# Nanobody design against an Rrf2 family regulator

The target is an Rrf2 family transcriptional regulator from Spirochaetaceae. The site centres on two helices near the end of the chain and the loop joining them.

Target sequence: MNISTKTRYGFRLMIYLGLNHSENGSIQLGEIADKENISFKYLEKIVQMLKRSGLVSVKRGPKGGYRLMRPAENILLLDIYECLEGSSSVIGCVDNDMCDQNSSCTTISLWRGLTDVIKNFFSTQTLADIISEYQDKNHMFYI

Starting nanobody (VHH): DVQLQASGGGSVQAGGSLRLSCVASQNISSIKGMGWYRQVPGSQRERVALIAGVIILYAGSVEGRFTISRDNAKNSIYLQMNNLKPEDSAVYYCRAMKDGMYWGQGTQVTVSS

Structure prediction before any mutation:
Amino acid sequence: MNISTKTRYGFRLMIYLGLNHSENGSIQLGEIADKENISFKYLEKIVQMLKRSGLVSVKRGPKGGYRLMRPAENILLLDIYECLEGSSSVIGCVDNDMCDQNSSCTTISLWRGLTDVIKNFFSTQTLADIISEYQDKNHMFYI
Amino acid sequence: DVQLQASGGGSVQAGGSLRLSCVASQNISSIKGMGWYRQVPGSQRERVALIAGVIILYAGSVEGRFTISRDNAKNSIYLQMNNLKPEDSAVYYCRAMKDGMYWGQGTQVTVSS
């Protein structure tokens, strides 16, 4: 099981928005593309997914840009993960009864167990938690 | 609705130890994750330690000095804080993640040099 490039870049995008939030509120996508070294076109696809899921908002106009839809402490990592990976990245027949074999199928139990571990891990952490950890590590390496 | 009671704060000299306790109003085996956060005036709360199932995480600044633990029978988590430093001085809060996010009241930790 892999975390896709899309998901990694989506987390970086969300962290950047959280780190650089301000009273003026919006960050241009070109700035993020330059600072994070991600192609603008690829980043544009990611941000549209995040916008459709209600994680980011857009302000139009010459001073427009993107911002978090809600405070970072109210955004679960699971929200970001599910937006970008969807249910198909881990789950074959786990979410329904499509397995020809009965519910005692050992393979179904394995994948359900793994899915639950991942979802539980991401549901206990917020975007603010990651931003705090990032800033803590940066303080350790300032010279 | 989960209610959390944090206790065990106090004043200690640098190099000393304290143990924080957080008691939950519900069976903690049904809680997805619990953790300790701290806040100094004028700053945001920062995560110190998290326990979620078998996963335990620490902030880099406390790793090796602090230990989070869980006692399901007492519906409690603990934070053992060893080799305390003045920069560990803060209000410490426990947090539970279940069907939402729940905070306890703070307990003050003061480390004098």

Numbering runs sequentially along each chain rather than by an antibody scheme. All structures and effects on binding are computed predictions, not measurements.

Initially, the binder's CDR2 rests on target Phe121, Thr124 and Gln125, while CDR3 meets Thr124 and Asp129. Framework residues Tyr37 and Arg47 hydrogen-bond to target Asp129 and Gln125, respectively. All mutations are in the binder, and each round starts from the best design so far.

## 1. p.Met97Leu

The bottom line on p.Met97Leu is poorer predicted binding. Met97 in CDR3 lies against target Thr124, and the leucine variant cannot be placed reliably. A shorter, branched side chain may not reach as well.

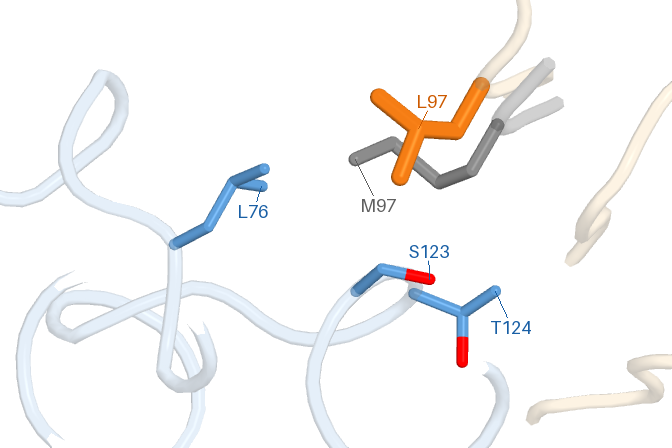
The p.Met97Leu site, with the old side chain gray, the new one orange, and target Leu76, Ser123 and Thr124 blue. Here and below, any dashes link polar atoms that lie close in one sampled model; the text counts only contacts that most of the models share.

## 2. p.Val54Phe/p.Ile55Leu

Variant p.Val54Phe/p.Ile55Leu is modelled as a compromised binder. In CDR2, Val54 has no consistent partner, while Ile55 leans on target Phe121. The variant's position is uncertain, and neither mutation can be singled out.

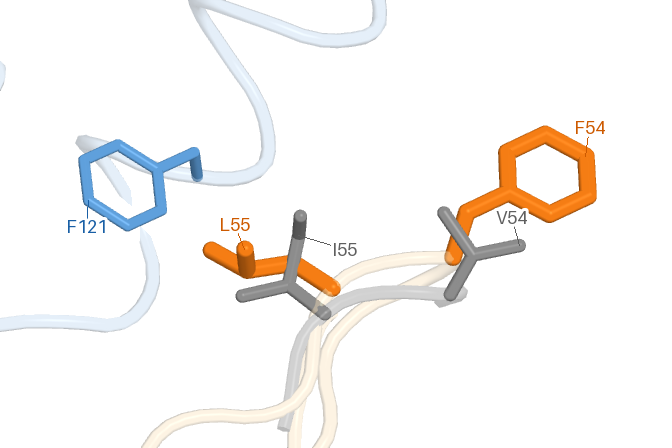
Mutations p.Val54Phe/p.Ile55Leu with target Phe121.

## 3. p.Gly33Pro/p.Leu57Phe

With p.Gly33Pro/p.Leu57Phe, predicted binding weakens. Gly33 in CDR1 grazes target Thr124, and Leu57 in CDR2 meets target Phe121. No dependable complex emerges, perhaps because proline restricts the backbone or phenylalanine needs more room.

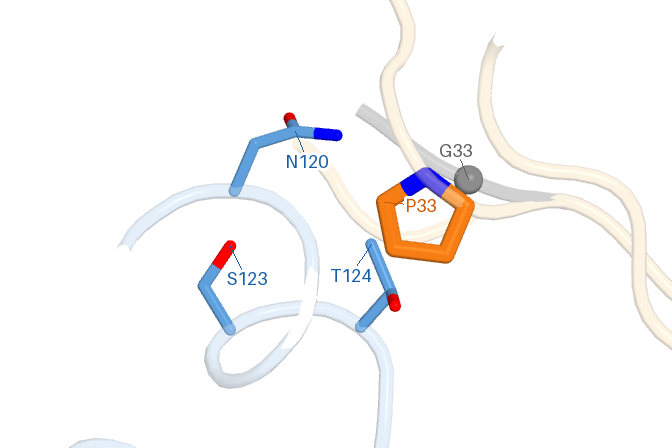
Mutation p.Gly33Pro, overlaid on the earlier pose, with target Asn120, Ser123 and Thr124.

## 4. p.Leu50Asp/p.Ile55Leu/p.Leu57Gln

For p.Leu50Asp/p.Ile55Leu/p.Leu57Gln, computed affinity is diminished versus the best design so far. In CDR2, Leu50 rests on target Gln125, and the other two residues on Phe121. The new contacts are unresolved, but partly burying aspartate and glutamine could carry a desolvation cost.

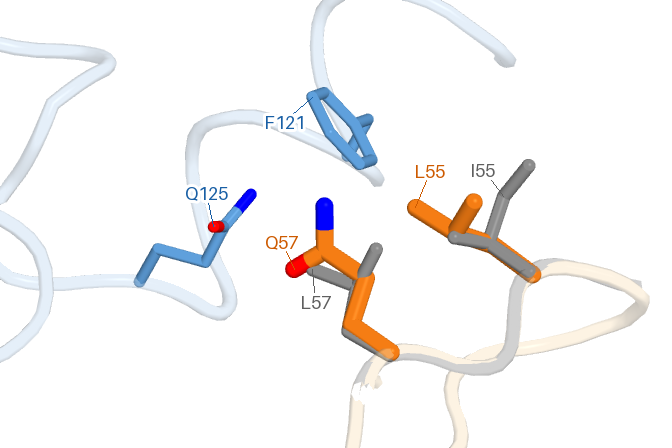
Mutations p.Ile55Leu/p.Leu57Gln, overlaid on the earlier pose, with target Phe121 and Gln125.

## 5. p.Arg95Asn

After p.Arg95Asn, predicted binding deteriorates. Arg95 in CDR3 forms a salt bridge with target Asp129 and a hydrogen bond to the Thr124 backbone. Short, neutral asparagine probably replaces neither, and the variant has no settled orientation.

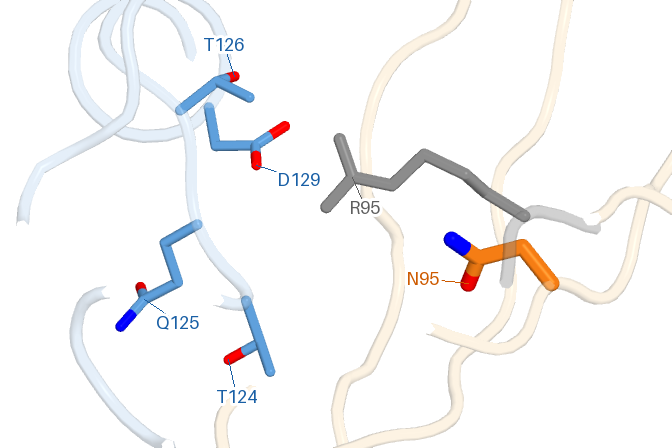
Mutation p.Arg95Asn with target Thr124, Gln125, Thr126 and Asp129.

## 6. p.Lys32Thr

Variant p.Lys32Thr shows a loss in computed affinity. Lys32 in CDR1 only brushes target Asn120, Ser123 and Thr124, yet the variant cannot be positioned with confidence. Such light contacts do not explain the loss.

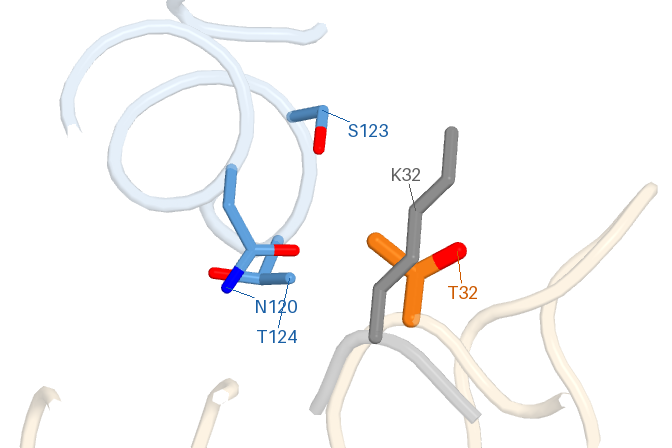
Mutation p.Lys32Thr with target Asn120, Ser123 and Thr124.

## 7. p.Ala52Ser/p.Ile55Leu

The verdict on p.Ala52Ser/p.Ile55Leu is improved predicted binding. Ala52 in CDR2 simply sits against target Thr124, whereas serine hydrogen-bonds to both Asn120 and Thr124. Leu55 preserves the contact with target Phe121. A small hydroxyl group plausibly suits this polar patch, although neither mutation is tested alone. Both carry forward.

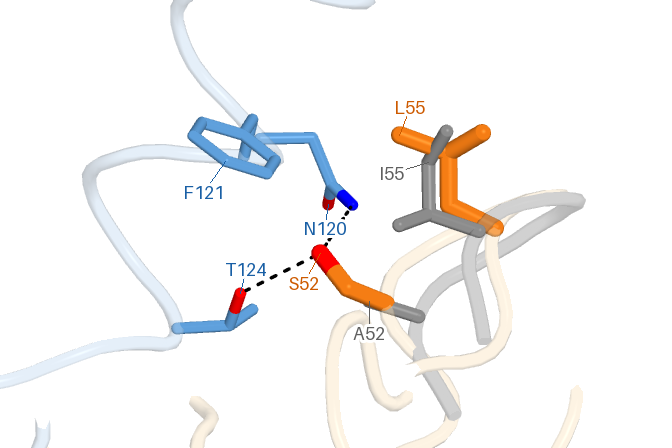
Mutations p.Ala52Ser/p.Ile55Leu with target Asn120, Phe121 and Thr124.

## 8. p.Ser29Leu/p.Val54Phe/p.Met97Phe

Variant p.Ser29Leu/p.Val54Phe/p.Met97Phe is modelled as a greatly improved binder. Where Met97 meets target Thr124, the Phe97 ring spans Leu76, Thr124 and Thr126. Binder positions 29, in CDR1, and 54 make no lasting contact before or after.

Binder Arg95 trades its bonds to target Thr124 and Asp129 for a hydrogen bond to the Glu73 backbone. Framework Arg45 gains a salt bridge to that glutamate, and binder Ser52 settles against target Thr124. Broader aromatic packing is a plausible cause, but the credit belongs to the set, and all three mutations are kept.

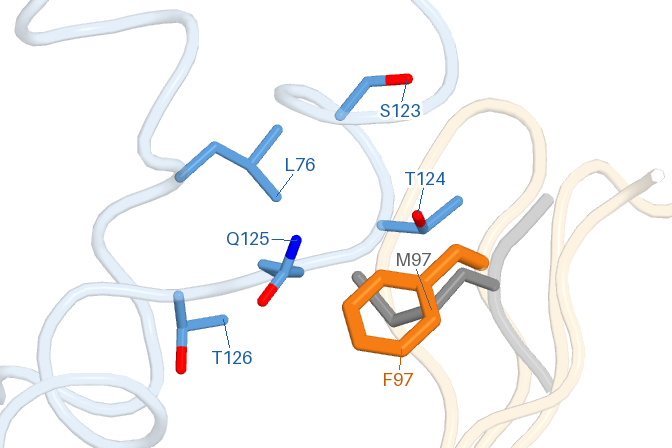
Mutation p.Met97Phe with target Leu76 and Ser123 through Thr126.

## 9. p.Ser52Ile/p.Phe54Val

With p.Ser52Ile/p.Phe54Val, predicted binding weakens sharply. Isoleucine adds bulk and lacks the hydroxyl that links Ser52 to target Asn120 and Thr124. Phe54 has no regular contact to lose, which points tentatively to position 52, though the variant's placement is unreliable.

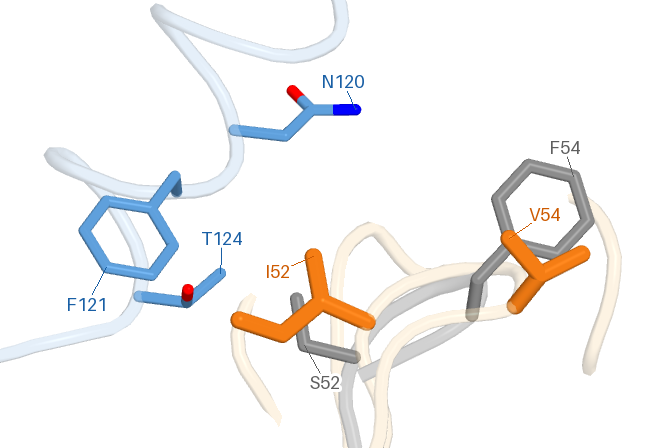
Mutations p.Ser52Ile/p.Phe54Val with target Asn120, Phe121 and Thr124.

## 10. p.Gly33Phe

For p.Gly33Phe, computed affinity falls far below that of the best design so far. Gly33 skims target Thr124 even without a side chain, so there is probably no space for a ring. No convincing arrangement is found.

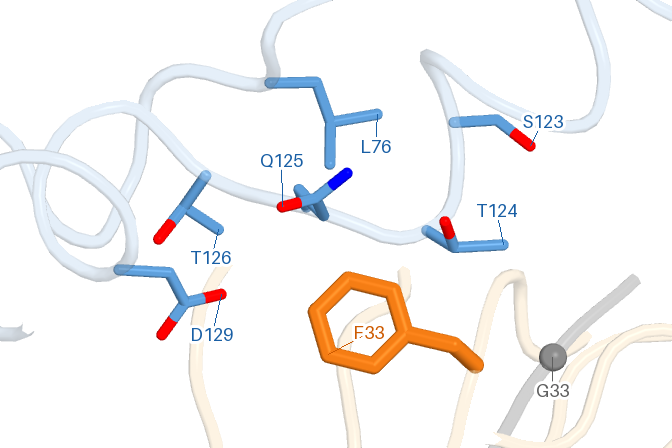
Mutation p.Gly33Phe with target Leu76, Ser123 through Thr126, and Asp129.

## 11. p.Leu55Phe/p.Leu57Tyr/p.Arg95His

After p.Leu55Phe/p.Leu57Tyr/p.Arg95His, predicted binding deteriorates severely. Beforehand, Leu55 meets target Phe121, Leu57 grazes target Gln125, and Arg95 bonds to the target Glu73 backbone. The new geometry is uncertain; two rings may crowd CDR2, or histidine may lack arginine's reach.

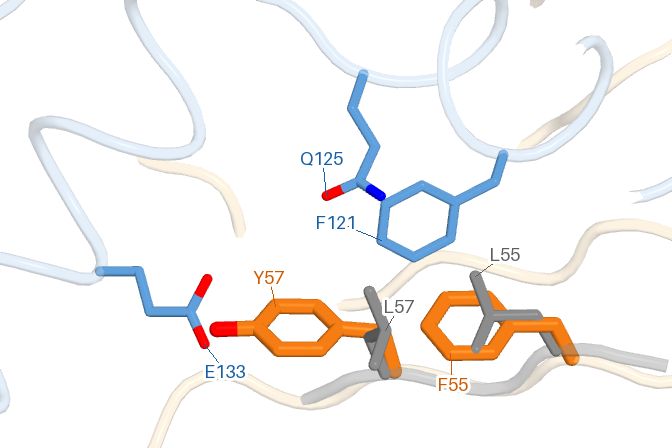
Mutations p.Leu55Phe/p.Leu57Tyr, overlaid on the earlier pose, with target Phe121, Gln125 and Glu133.

## 12. p.Leu55Ile/p.Phe97Met/p.Met101Glu

Variant p.Leu55Ile/p.Phe97Met/p.Met101Glu shows a large loss in computed affinity. It reshapes the side chain facing target Phe121, removes the ring over Leu76, Thr124 and Thr126, and puts a charge where CDR3 Met101 covers target Asn74 and Leu76. The complex is poorly defined, possibly because nonpolar cover for Leu76 is reduced.

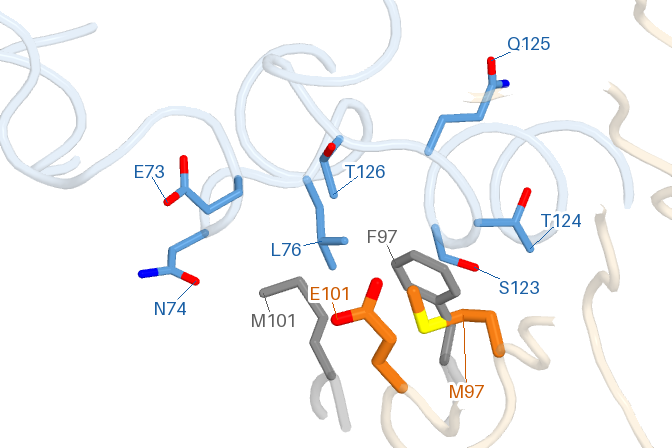
Mutations p.Phe97Met/p.Met101Glu with target Glu73, Asn74, Leu76 and Ser123 through Thr126.

## 13. p.Leu50Tyr/p.Ser52Gly/p.Phe97Leu

The bottom line on p.Leu50Tyr/p.Ser52Gly/p.Phe97Leu is much poorer predicted binding. All three original residues touch target Thr124, Leu50 only lightly. No trustworthy placement remains, and tyrosine's bulk, the missing serine hydroxyl and the smaller surface at position 97 could each contribute.

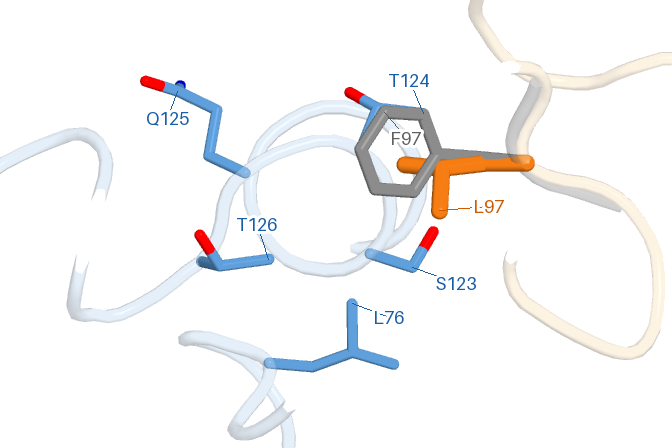
Mutation p.Phe97Leu, overlaid on the earlier pose, with target Leu76 and Ser123 through Thr126.

## 14. p.Ala59Trp

Variant p.Ala59Trp is modelled as a badly compromised binder. Ala59 in CDR2 has no stable contact, and tryptophan only brushes target Gln125 and Glu133. Elsewhere, binder Leu50 and Leu57 gain packing against target Thr124 and Phe121, respectively, and Arg95 recovers its salt bridge to target Asp129.

However, binder Arg45 and Arg47 lose their salt bridges to target Glu73 and Asp129, and Ser52 loses its hydrogen bond to target Asn120. The large ring seems to shift the interface, costing more than it adds.

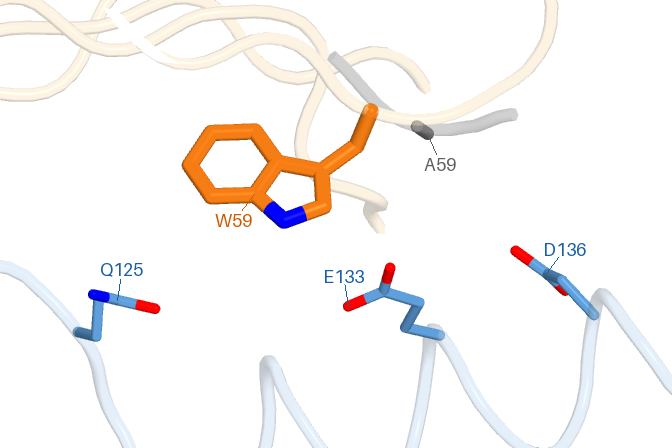
Mutation p.Ala59Trp with target Gln125, Glu133 and Asp136.

## 15. p.Arg95Lys/p.Phe97Leu

With p.Arg95Lys/p.Phe97Leu, predicted binding weakens greatly. Lysine keeps the charge but lacks the branched hydrogen-bonding group of Arg95, which reaches the target Glu73 backbone. Leucine offers target Leu76, Thr124 and Thr126 less surface than Phe97. Either could matter, and the variant's contacts cannot be assigned.

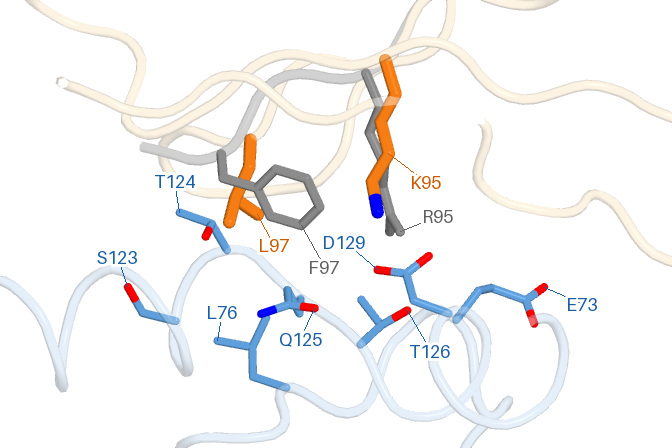
Mutations p.Arg95Lys/p.Phe97Leu with target Glu73, Leu76, Ser123 through Thr126, and Asp129.

## 16. p.Gly53Lys

For p.Gly53Lys, computed affinity improves over the best design so far. Gly53 in CDR2 grazes target Asn120, while lysine finds no steady partner, so the benefit appears indirect. The binder's Lys32 backbone now hydrogen-bonds to target Asn120, and its Leu50 and Phe54 settle onto target Thr124 and Asp116, respectively. Binder Ser52 gives up its bond and packing with target Thr124. The mutation is kept.

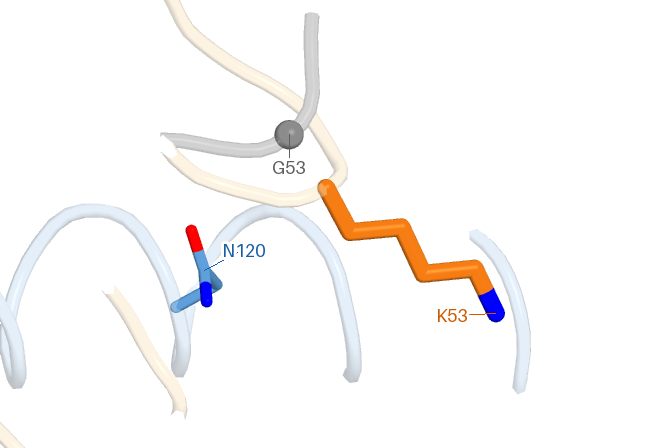
Mutation p.Gly53Lys with target Asn120.

## 17. p.Gly33Thr/p.Leu50Ser/p.Leu57Gly

After p.Gly33Thr/p.Leu50Ser/p.Leu57Gly, predicted binding deteriorates steeply. Threonine adds bulk where Gly33 skims target Thr124, serine shortens the side chain resting on that residue, and glycine removes one grazing target Gln125. Crowding and lost packing are both plausible, but the variant has no clear binding mode.

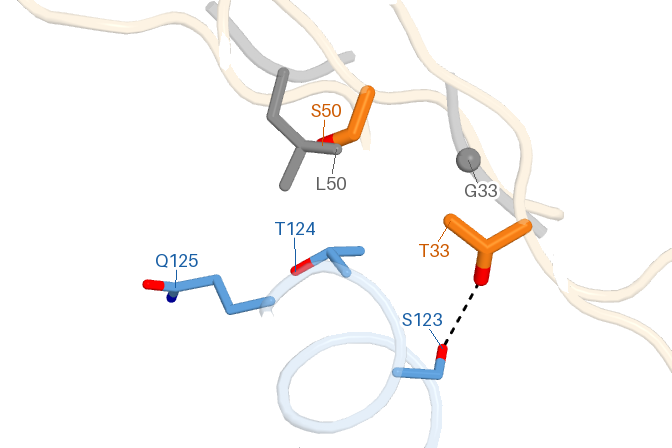
Mutations p.Gly33Thr/p.Leu50Ser, overlaid on the earlier pose, with target Ser123, Thr124 and Gln125.

## The final design

The best design comes from round 16 and is predicted to bind far better than the start. It carries p.Ser29Leu/p.Ala52Ser/p.Gly53Lys/p.Val54Phe/p.Ile55Leu/p.Met97Phe.

Final sequence: DVQLQASGGGSVQAGGSLRLSCVASQNILSIKGMGWYRQVPGSQRERVALISKFLILYAGSVEGRFTISRDNAKNSIYLQMNNLKPEDSAVYYCRAFKDGMYWGQGTQVTVSS

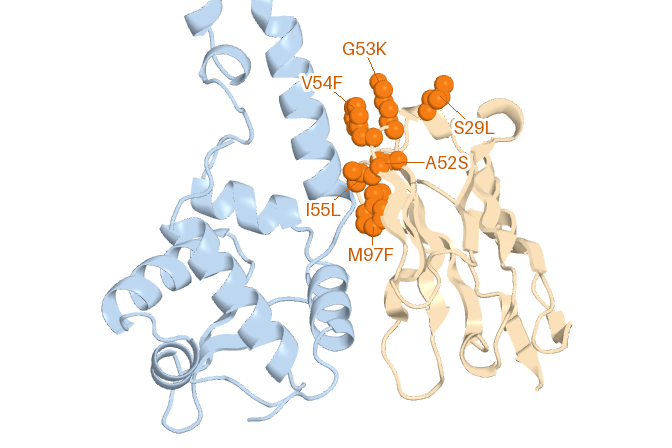
The final complex, with the target pale blue, the binder pale orange, and side chains that differ from the start as orange spheres.

## What this target wants

The predictions favor nonpolar cover for the target's loops: an aromatic ring at binder position 97 across Leu76, Thr124 and Thr126, methionine at 101 over Asn74 and Leu76, and leucine at 50 against Thr124. Along the neighbouring helix, they favor binder Phe54 on target Asp116, Val117 and Asn120, binder Leu55 on target Phe121, and a small hydroxyl side chain at 52 for target Asn120. Lysines at binder positions 32 and 53 appear helpful without firm side-chain contacts.

The favored polar contacts pair binder Arg45 with target Glu73, binder Arg95 with target Asn74 and the Glu73 backbone, and binder Tyr37 and Arg47 with target Asp129.

Single mutations argue against large rings at binder positions 33 and 59, threonine at 32, asparagine at 95 and leucine at 97. Combined mutations suggest, less firmly, avoiding bulk at 52, a negative charge at 101, and replacement of the leucines at 50 and 57.